# Reshaping a nanobody against a Thermoplasmata nucleotidyltransferase

The nanobody covers a surface of a Thermoplasmata nucleotidyltransferase made up of the N-terminal helix, neighbouring strands, a short later helix and the C-terminal tail. Hydrophobic side chains lie there among charged ones and exposed backbone.

Target sequence: MFEDKIRMIVDRVTEHYDPKAIIVFGSVARGDSTEDSDLDIAIIMDSDLSEHERNVKVRVCIGSIGMAMDLLVFTPEEIEAERDDESSIISEIMRTGKVVYGFARVCGVVEGLC

Starting nanobody: QVQLQESGGGLVQAGGSLRLSCAASEHTFSIAAVGWFRQAPGKEREFVAAIIWYGSNTYYADSVKGRFTISRDNAKRTQYLQMSSLKPEDTAVYYCAAFEANANDEFTYDNYYWGQGTQVTVSS

Here is the predicted structure of the unmutated complex.
């Protein structure tokens, strides 16, 4: 099911990167997905690479998960720049997305985790 | 609302073992991690262990590394804390926790649910 695919993504990304968050959005996050739905993933991480280079490298890192995946990789600065623009995909991700990873990287949110 | 219930606490001799369980009444997609905290008399609550719900990452306080193991059974909506080589300083009320994160609060877990706690007492 989608849960196993999400675990694969989280494990593969966190093995090689230090993301601030991994977010599921789109139909799976809304709960209206079908068997033919893509898995829509946004990853937020610090990076000096261009958007295109980040996406390619992270997609190669994840590899095949046995279903179609749409992947977007943003920096925190890119998120903040567009989060209030209702026409942007970033605004949609922030409004509808479900955070599936980010727990261990956020100091001070949960006592003692850093 | 998610309700958490701990079990498995009790009295044990130093060097012994206990397994704590925590069952959730339901799971929501936004629960991103589960874990354990503890509070000894006269001390502040401290982190013990956590596991990512959607992944294999685990985290431990330095004081319990190598002695405690956190795990989960997603089908039962249950997490476990296996405690081994127990010491008197592990005596505390142990609280299970579930951490909710939504993208509107990106980069942070801003809601969490607590159980009522289970007493662990380690005698010397």
């Amino acid at each position: 099911m989608f849960e196993d695919k999400i675990r694969m993504i989280v494990d593969r990304v966190t093995e090689h990167y230090d993301p601030k968050a991994i977010i599921v959005f789109g139909s799976v996050a809304r709960g209206d997905s079908t068997e033919d739905s893509d898995l829509d993933i946004a990853i937020i991480m610090d990076s000096d690479l261009s958007e295109h280079e980040r996406n390619v490298k992270v997609r190669v890192c994840i590899g095949s998960i046995g279903m179609a995946m749409d992947l977007l990789v943003f920096t925190p600065e890119e998120i903040e720049a567009e989060r209030d623009d209702e026409s942007s995909i970033i605004s949609e991700i922030m409004r509808t997305g479900k955070v599936v990873y980010g727990f261990a990287r956020v100091c001070g949110v949960v006592e003692g985790l850093c | 609302q998610v309700q958490l219930q701990e079990s498995g606490g009790g009295l044990v001799q130093a060097g012994g073992s206990l397994r704590l369980s925590c069952a959730a009444s339901e799971h929501t997609f936004s629960i991103a991690a589960v874990g354990w905290f503890r509070q000894a008399p006269g001390k502040e609550r401290e982190f013990v262990a956590a596991i990512i719900w959607y992944g294999s990452n685990t985290y431990y306080a330095d004081s319990v590394k190598g002695r405690f193991t956190i795990s989960r059974d997603n089908a039962k909506r249950t997490q476990y804390l296996q405690m081994s080589s127990l010491k008197p300083e592990d005596t505390a009320v142990y609280y299970c926790a579930a951490f909710e994160a939504n993208a509107n609060d990106e980069f942070t877990y801003d809601n969490y649910y607590w159980g009522q706690g289970t007493q662990v007492t380690v005698s010397s």

All structures and binding outcomes here are computed, not measured. Numbering runs sequentially along each chain, not by an antibody scheme, and CDR1 to CDR3 are the binder's antigen-binding loops. Each mutant is built on and compared with the parent sequence, the best design so far, which carries forward unless a mutant replaces it.

## 1. Ser56Ala and Phe99Leu

Binder Ser56, in CDR2, hydrogen-bonds to target Asp11, while Phe99, in CDR3, grazes target Phe103. Predicted binding deteriorates sharply after these swaps, and no reliable pose emerges. Alanine lacks serine's hydroxyl and leucine lacks the aromatic ring, but their effects cannot be separated.

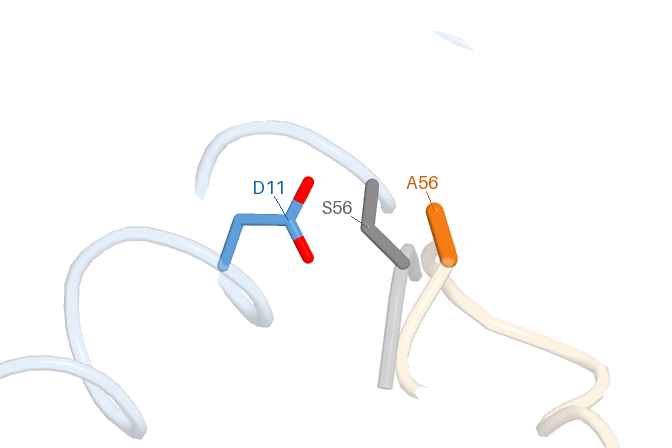
Ser56Ala, laid onto the parent's pose, beside Asp11, with the old side chain gray, the new one orange and target residues blue. Here and below, any dashes link polar atoms that lie close in one sampled model; a bond that most other predictions lack is treated as absent in the text.

## 2. Phe99Lys

Binder Phe99, lightly touching target Phe103, now changes alone. The swap is predicted to weaken the interaction, leaving the placement uncertain. So small a contact hardly explains this; the ring may instead support the binder's own loop.

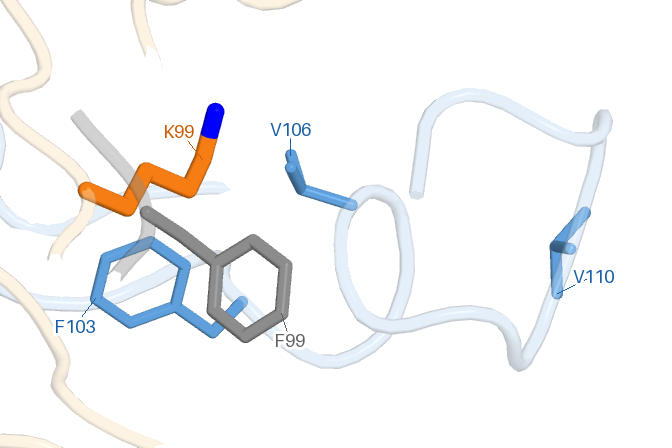
Phe99Lys with target Phe103, Val106 and Val110.

## 3. Tyr54Glu

Binder Tyr54, in CDR2, lies against Glu3 and Ile6 of the target's first helix and Val100 of a strand. With glutamate there, the modelled complex is much weaker and has no dependable geometry. The swap probably removes a well-fitted side chain while bringing negative charge near target Glu3.

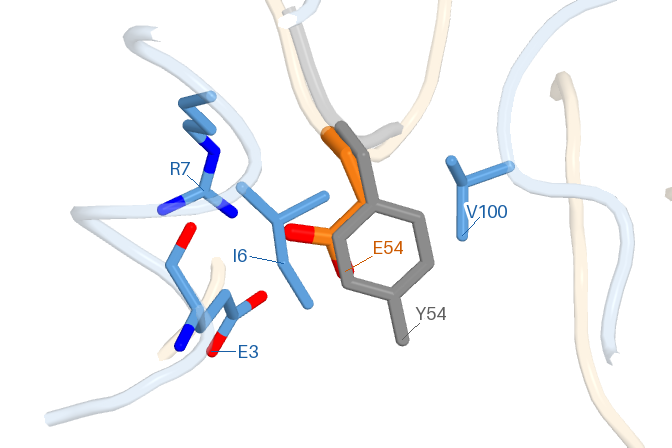
Tyr54Glu, laid onto the parent's pose, with target Glu3, Ile6, Arg7 and Val100.

## 4. Ser30Ala and Gly55Leu

Binder Ser30, in CDR1, brushes target Lys98, and Gly55, in CDR2, brushes target Arg7, Val10 and Asp11. Relative to the parent sequence, the pair makes the predicted interaction weaker. No clear pose results. Leucine may crowd the helix or strain the loop, though Ser30Ala could also contribute.

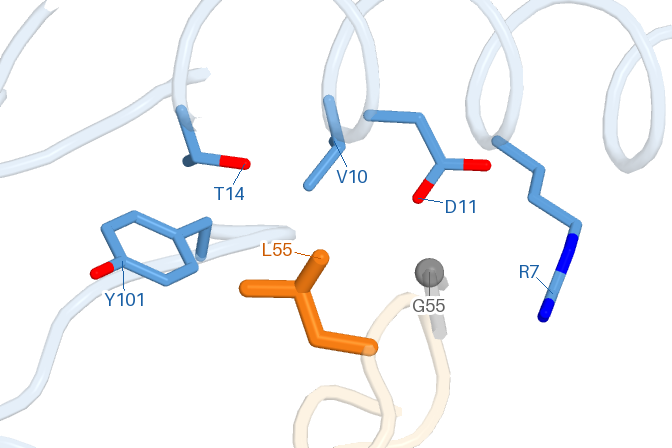
Gly55Leu with target Arg7, Val10, Asp11, Thr14 and Tyr101.

## 5. Ala103Gly and Tyr109Asp

In CDR3, Ala103 nestles against target Ile23, Met94 and Gly97, bonding backbone to backbone with Gly97. Binder Tyr109 touches target Phe103 and hydrogen-bonds to the target's Gly102 backbone. Computed binding deteriorates greatly, and the binder cannot be placed with confidence. Both swaps remove nonpolar surface, and either could be responsible.

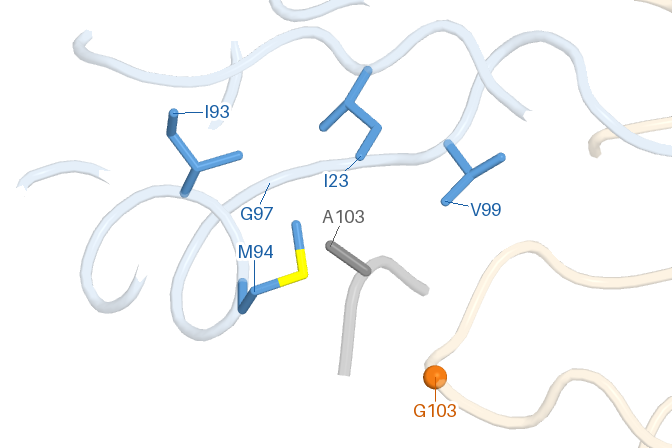
Ala103Gly, laid onto the parent's pose, with target Ile23, Met94, Gly97 and Val99.

## 6. Glu106Phe

Binder Glu106, in CDR3, forms a salt bridge with target Arg83 but sits near the like-charged Glu80. Phenylalanine leaves the predicted interaction about as it was. The new residue meets target Lys20, Ala21 and Arg105, with a backbone hydrogen bond to Arg105. These contacts and relief from repulsion may offset the lost bridge.

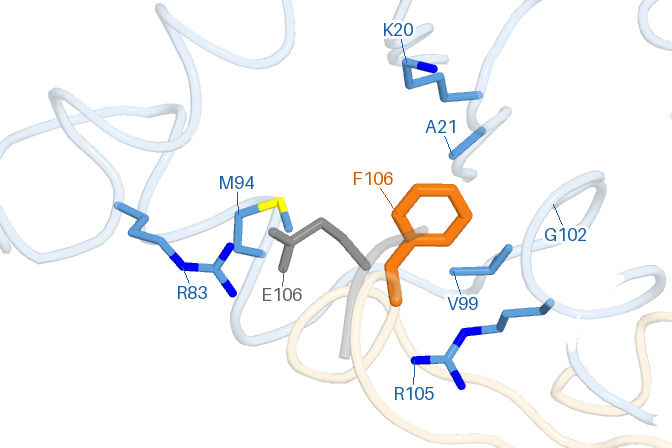
Glu106Phe with target Lys20, Ala21, Arg83 and Arg105.

## 7. Glu106Leu and Asp110Tyr

Binder Glu106 still lies between target Arg83 and Glu80, and Asp110, also in CDR3, only skims target Val109. With both swaps, the modelled complex is tighter, and this mutant becomes the parent sequence. Leu106 rests on target Ala21 and Val99, while Tyr110 contacts target Val106 and hydrogen-bonds to the Gly102 backbone. Replacing acids beside nonpolar surface plausibly helps, although neither swap can claim the gain alone.

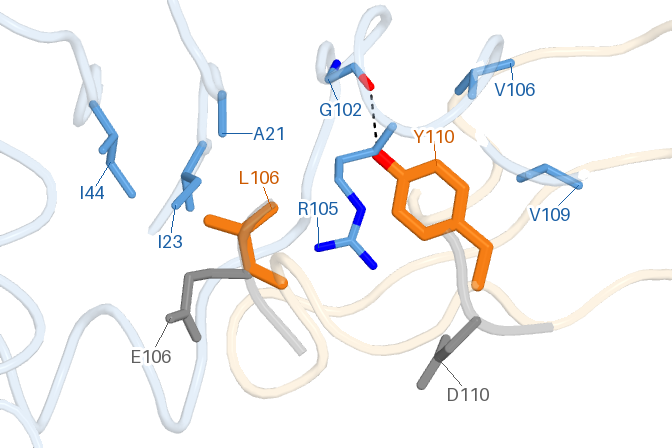
Glu106Leu and Asp110Tyr with target Ala21, Gly102, Val106 and Val109.

## 8. Tyr54Val and Tyr110Asn

Binder Tyr54 covers target Glu3, Ile6 and Val100, and Tyr110 engages target Gly102 and Val106. These swaps make the predicted interaction far weaker than the parent's, with no trustworthy pose. The shorter side chains probably cannot reach across the same surfaces.

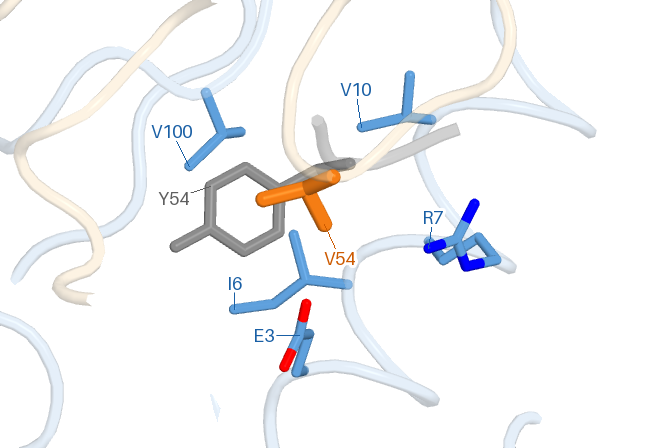
Tyr54Val with target Glu3, Ile6, Arg7, Val10 and Val100.

## 9. Tyr54Ser and Tyr112Val

Binder Tyr54 holds the same contacts, and Tyr112, in CDR3, leans on target Val109. Predicted binding deteriorates severely, and the arrangement is unresolved. Serine keeps a hydroxyl but not the ring that positions it, a likely cost that cannot be separated from that of Tyr112Val.

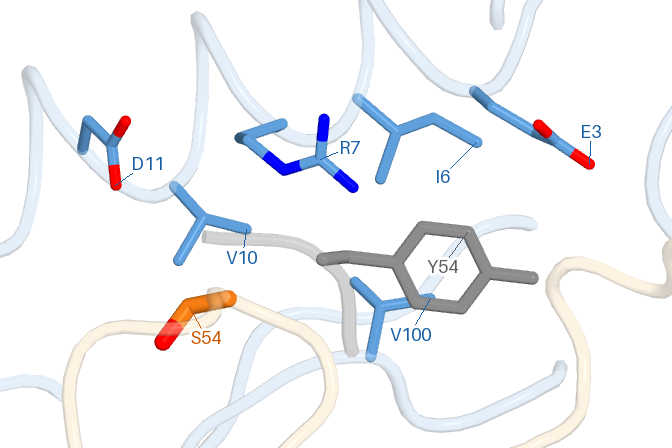
Tyr54Ser with target Glu3, Ile6, Arg7 and Val100.

## 10. Ile52Arg and Asp105Ser

Binder Ile52, in CDR2, touches target Tyr101 and Phe103; Asp105, in CDR3, has no lasting target contact. The pair is predicted to strengthen the interaction and joins the parent sequence. Arg52 lies along target Tyr101, while Ser105 remains unengaged. Binder Ser30, Trp53 and Tyr54 gain contact with target Lys98, Glu3 and Arg7 respectively, as binder Ser56 and Asn57 lose their hydrogen bonds to target Asp11 and Thr14. CDR2 seems to settle differently, though the credit belongs to both swaps together.

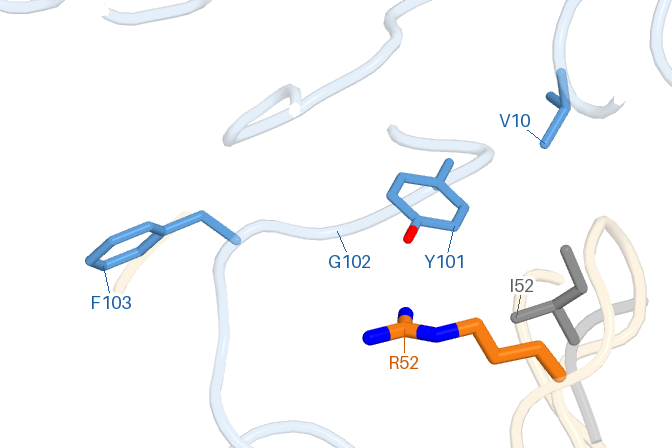
Ile52Arg with target Val10, Tyr101, Gly102 and Phe103.

## 11. Tyr54Ala and Tyr110Phe

Binder Tyr54 now spans target Glu3, Ile6, Arg7, Val10 and Val100, while Tyr110 touches target Val109. When these swaps are introduced, the computed complex is much weaker and its pose doubtful. Alanine probably leaves a gap beside the helix, although the hydroxyl lost from binder position 110 may matter too.

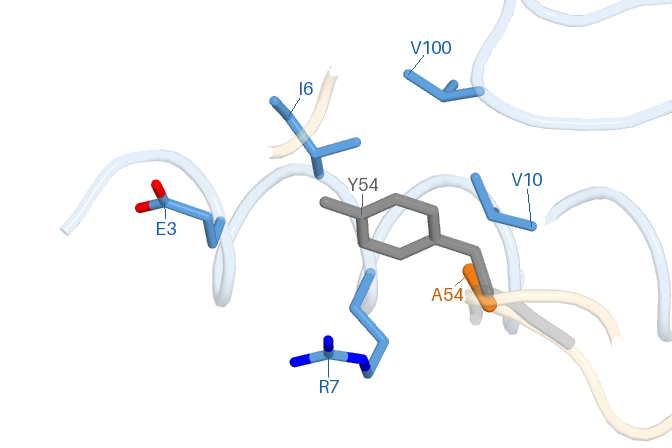
Tyr54Ala with target Glu3, Ile6, Arg7, Val10 and Val100.

## 12. Tyr59Lys

Binder Tyr59, in CDR2, contacts Val106 in the target's tail. Lysine makes the predicted interaction neither stronger nor weaker. It touches target Gly112 instead, and binder framework residue Phe37 loses contact with target Val110. The tail appears able to accommodate different neighbours.

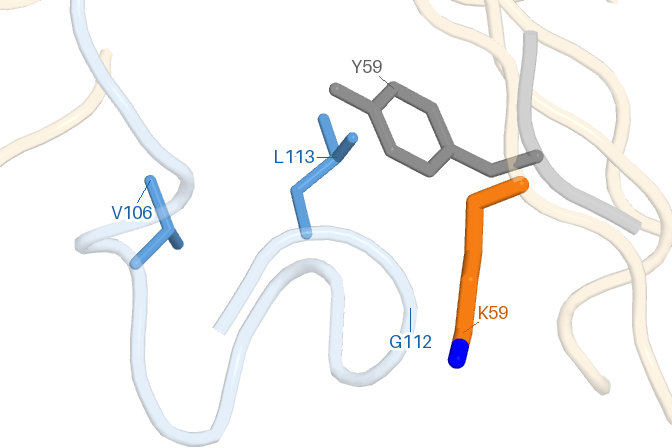
Tyr59Lys with target Val106, Gly112 and Leu113.

## 13. Tyr54His and Asn104Ser

Binder Tyr54 bridges the target's helix and strand, while Asn104, in CDR3, presses against target Met94 and hydrogen-bonds to its backbone. Modelled binding deteriorates heavily, with no convincing pose. Histidine's smaller, more polar ring may fit poorly, or serine may fall short of target Met94.

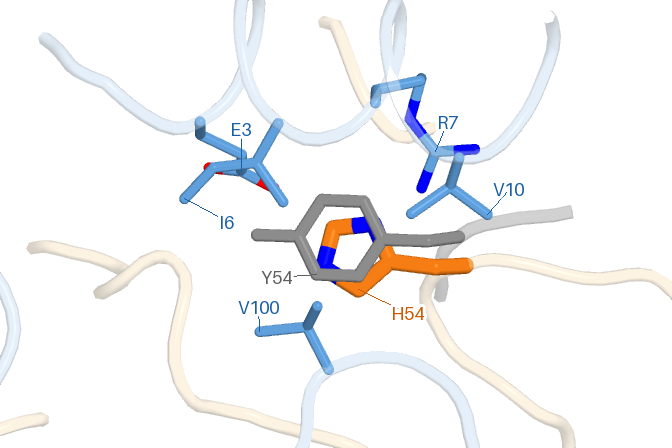
Tyr54His with target Glu3, Ile6, Arg7, Val10 and Val100.

## 14. Asn57Gly

Binder Asn57, in CDR2, now makes only glancing contact with target Tyr101. Glycine is predicted to strengthen the interaction and enters the parent sequence. It makes no steady contact itself, but binder Arg52 gains a hydrogen bond to the target's Gly102 backbone. Removing the side chain may give the arginine room, or let the loop relax.

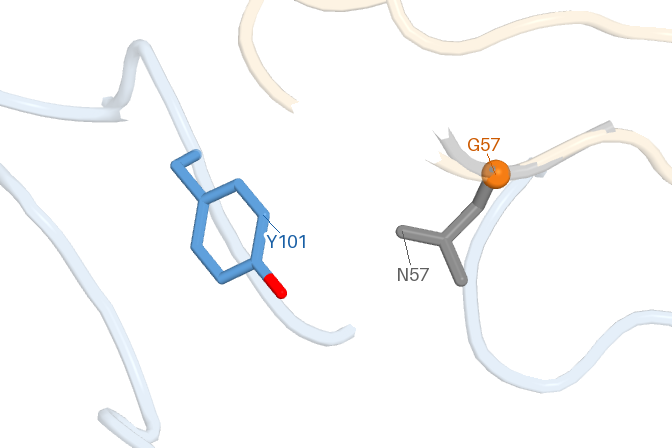
Asn57Gly beside target Tyr101.

## 15. Phe29Leu and Ala103Tyr

Binder Phe29, in CDR1, sits among target Ile6, Val24, Val28 and Lys98, while Ala103 fits against target Ile23, Met94 and Gly97. With these swaps, the predicted complex is weaker. Leu29 no longer reaches Ile6, and Tyr103 meets Ala21, Ile44 and Met94 without the Gly97 bond.

The pose shifts. Binder Asn104 and Ser105 gain hydrogen bonds to target Arg83, and Ser105 also to Glu80. However, binder Arg77, Ala101 and Asn102 lose their links to target Glu3, Val99 and Lys98 respectively. Tyrosine may be too bulky here, though Phe29Leu could share the cost.

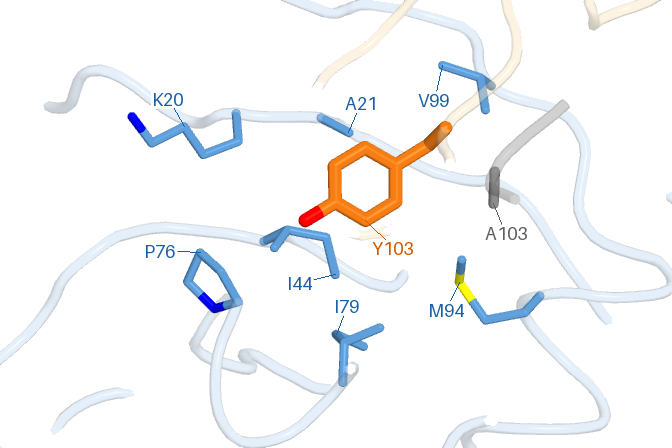
Ala103Tyr, with the old binder laid onto the new pose, near target Ala21, Ile44, Met94 and Val99.

## 16. Gly55Asn and Ala101Ile

Binder Gly55 skims target Val10 and Asp11; Ala101, in CDR3, touches target Val99 and pairs with its backbone. The swaps make the computed interaction far weaker than the parent's. The pose moves, with Asn55 meeting target Tyr101 and Ile101 keeping the Val99 contacts. Those contacts do not explain the loss; the absent glycine or isoleucine's branching might strain a loop.

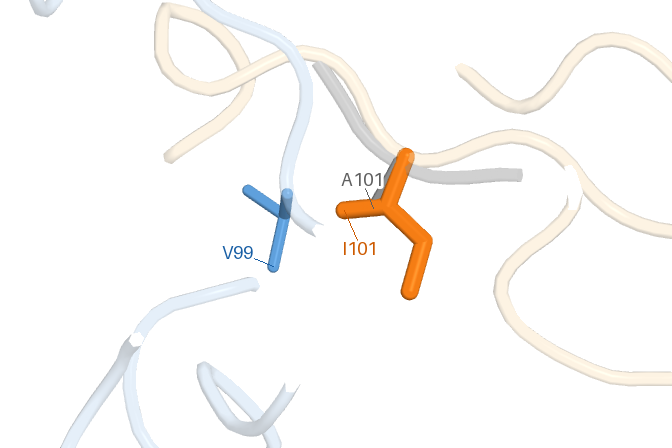
Ala101Ile beside target Val99.

## 17. Arg52Ser

Binder Arg52 lies along target Tyr101 and hydrogen-bonds to the Gly102 backbone. Predicted binding deteriorates steeply with serine. Ser52 merely grazes target Phe103, and binder Ala32 loses contact with target Val100. Serine is probably too short to cover Tyr101, which both isoleucine and arginine reach.

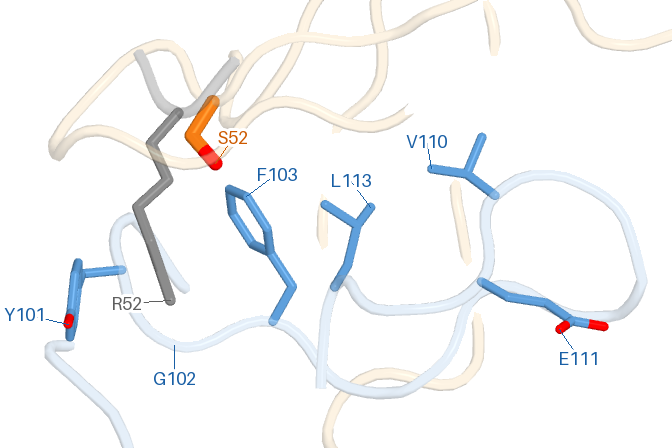
Arg52Ser with target Tyr101, Gly102 and Phe103.

## 18. Trp53Tyr and Tyr54Phe

Binder Trp53, in CDR2, hydrogen-bonds to target Glu3 and, through backbone, to Arg7, while Tyr54 spans the helix and Val100. These swaps are predicted to weaken the interaction greatly. Yet Tyr53 keeps those bonds and Phe54 keeps the same neighbours. Binder Ala32 loses target Val100, and Phe107 gains target Val99. The contacts explain little; tryptophan's larger ring or tyrosine's hydroxyl may be needed for a precise fit.

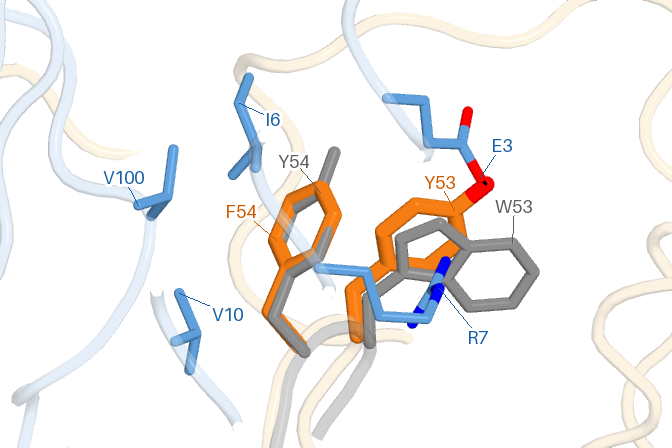
Trp53Tyr and Tyr54Phe with target Glu3, Ile6, Arg7, Val10 and Val100.

## 19. Ala101Gln

Binder Ala101 touches target Val99 and shares a backbone hydrogen bond with it. With glutamine, the modelled complex is essentially no different. Both contacts persist, suggesting that this position works mainly through its backbone and has room for an unbranched side chain.

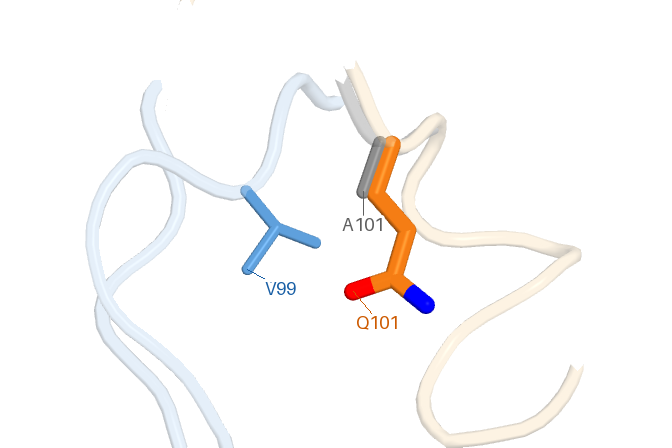
Ala101Gln beside target Val99.

## What this target wants from a binder

The best design is mutant 14, carrying Ile52Arg, Asn57Gly, Asp105Ser, Glu106Leu and Asp110Tyr. It is predicted to bind far better than the starting nanobody, with a confidently modelled interface.

Final nanobody: QVQLQESGGGLVQAGGSLRLSCAASEHTFSIAAVGWFRQAPGKEREFVAAIRWYGSGTYYADSVKGRFTISRDNAKRTQYLQMSSLKPEDTAVYYCAAFEANANSLFTYYNYYWGQGTQVTVSS

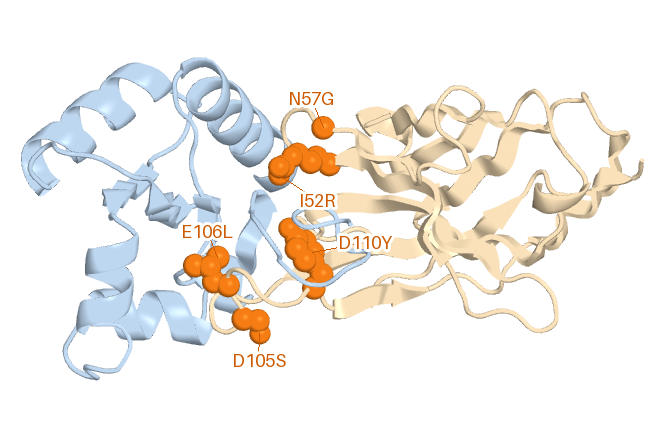
The final complex, with the target pale blue, the binder pale orange and side chains that differ from the start as orange spheres.

In CDR2, the predictions favor Trp53 and Tyr54 against the target's first helix. Every mutant altering Tyr54 fares far worse, although only glutamate is tested alone. They also favor a long side chain at binder position 52, with arginine reaching target Tyr101 and the Gly102 backbone, and glycine nearby at 57.

In CDR3, the favored design keeps backbone bonds from binder Ala101, Ala103 and Asn104 to target Val99, Gly97 and Met94 respectively. Leucine at binder 106 and tyrosine at 110, introduced together, suit the nonpolar surface better than the original acids. In CDR1, Phe29 covers the patch around target Ile6 and Val24.

Binder position 59 tolerates lysine and 101 tolerates glutamine, without predicted gain. The swaps to avoid are acid at 54, serine at 52 and lysine at 99. Paired swaps also counsel, less certainly, against enlarging Gly55, resizing Ala103 or trimming the CDR3 tyrosines.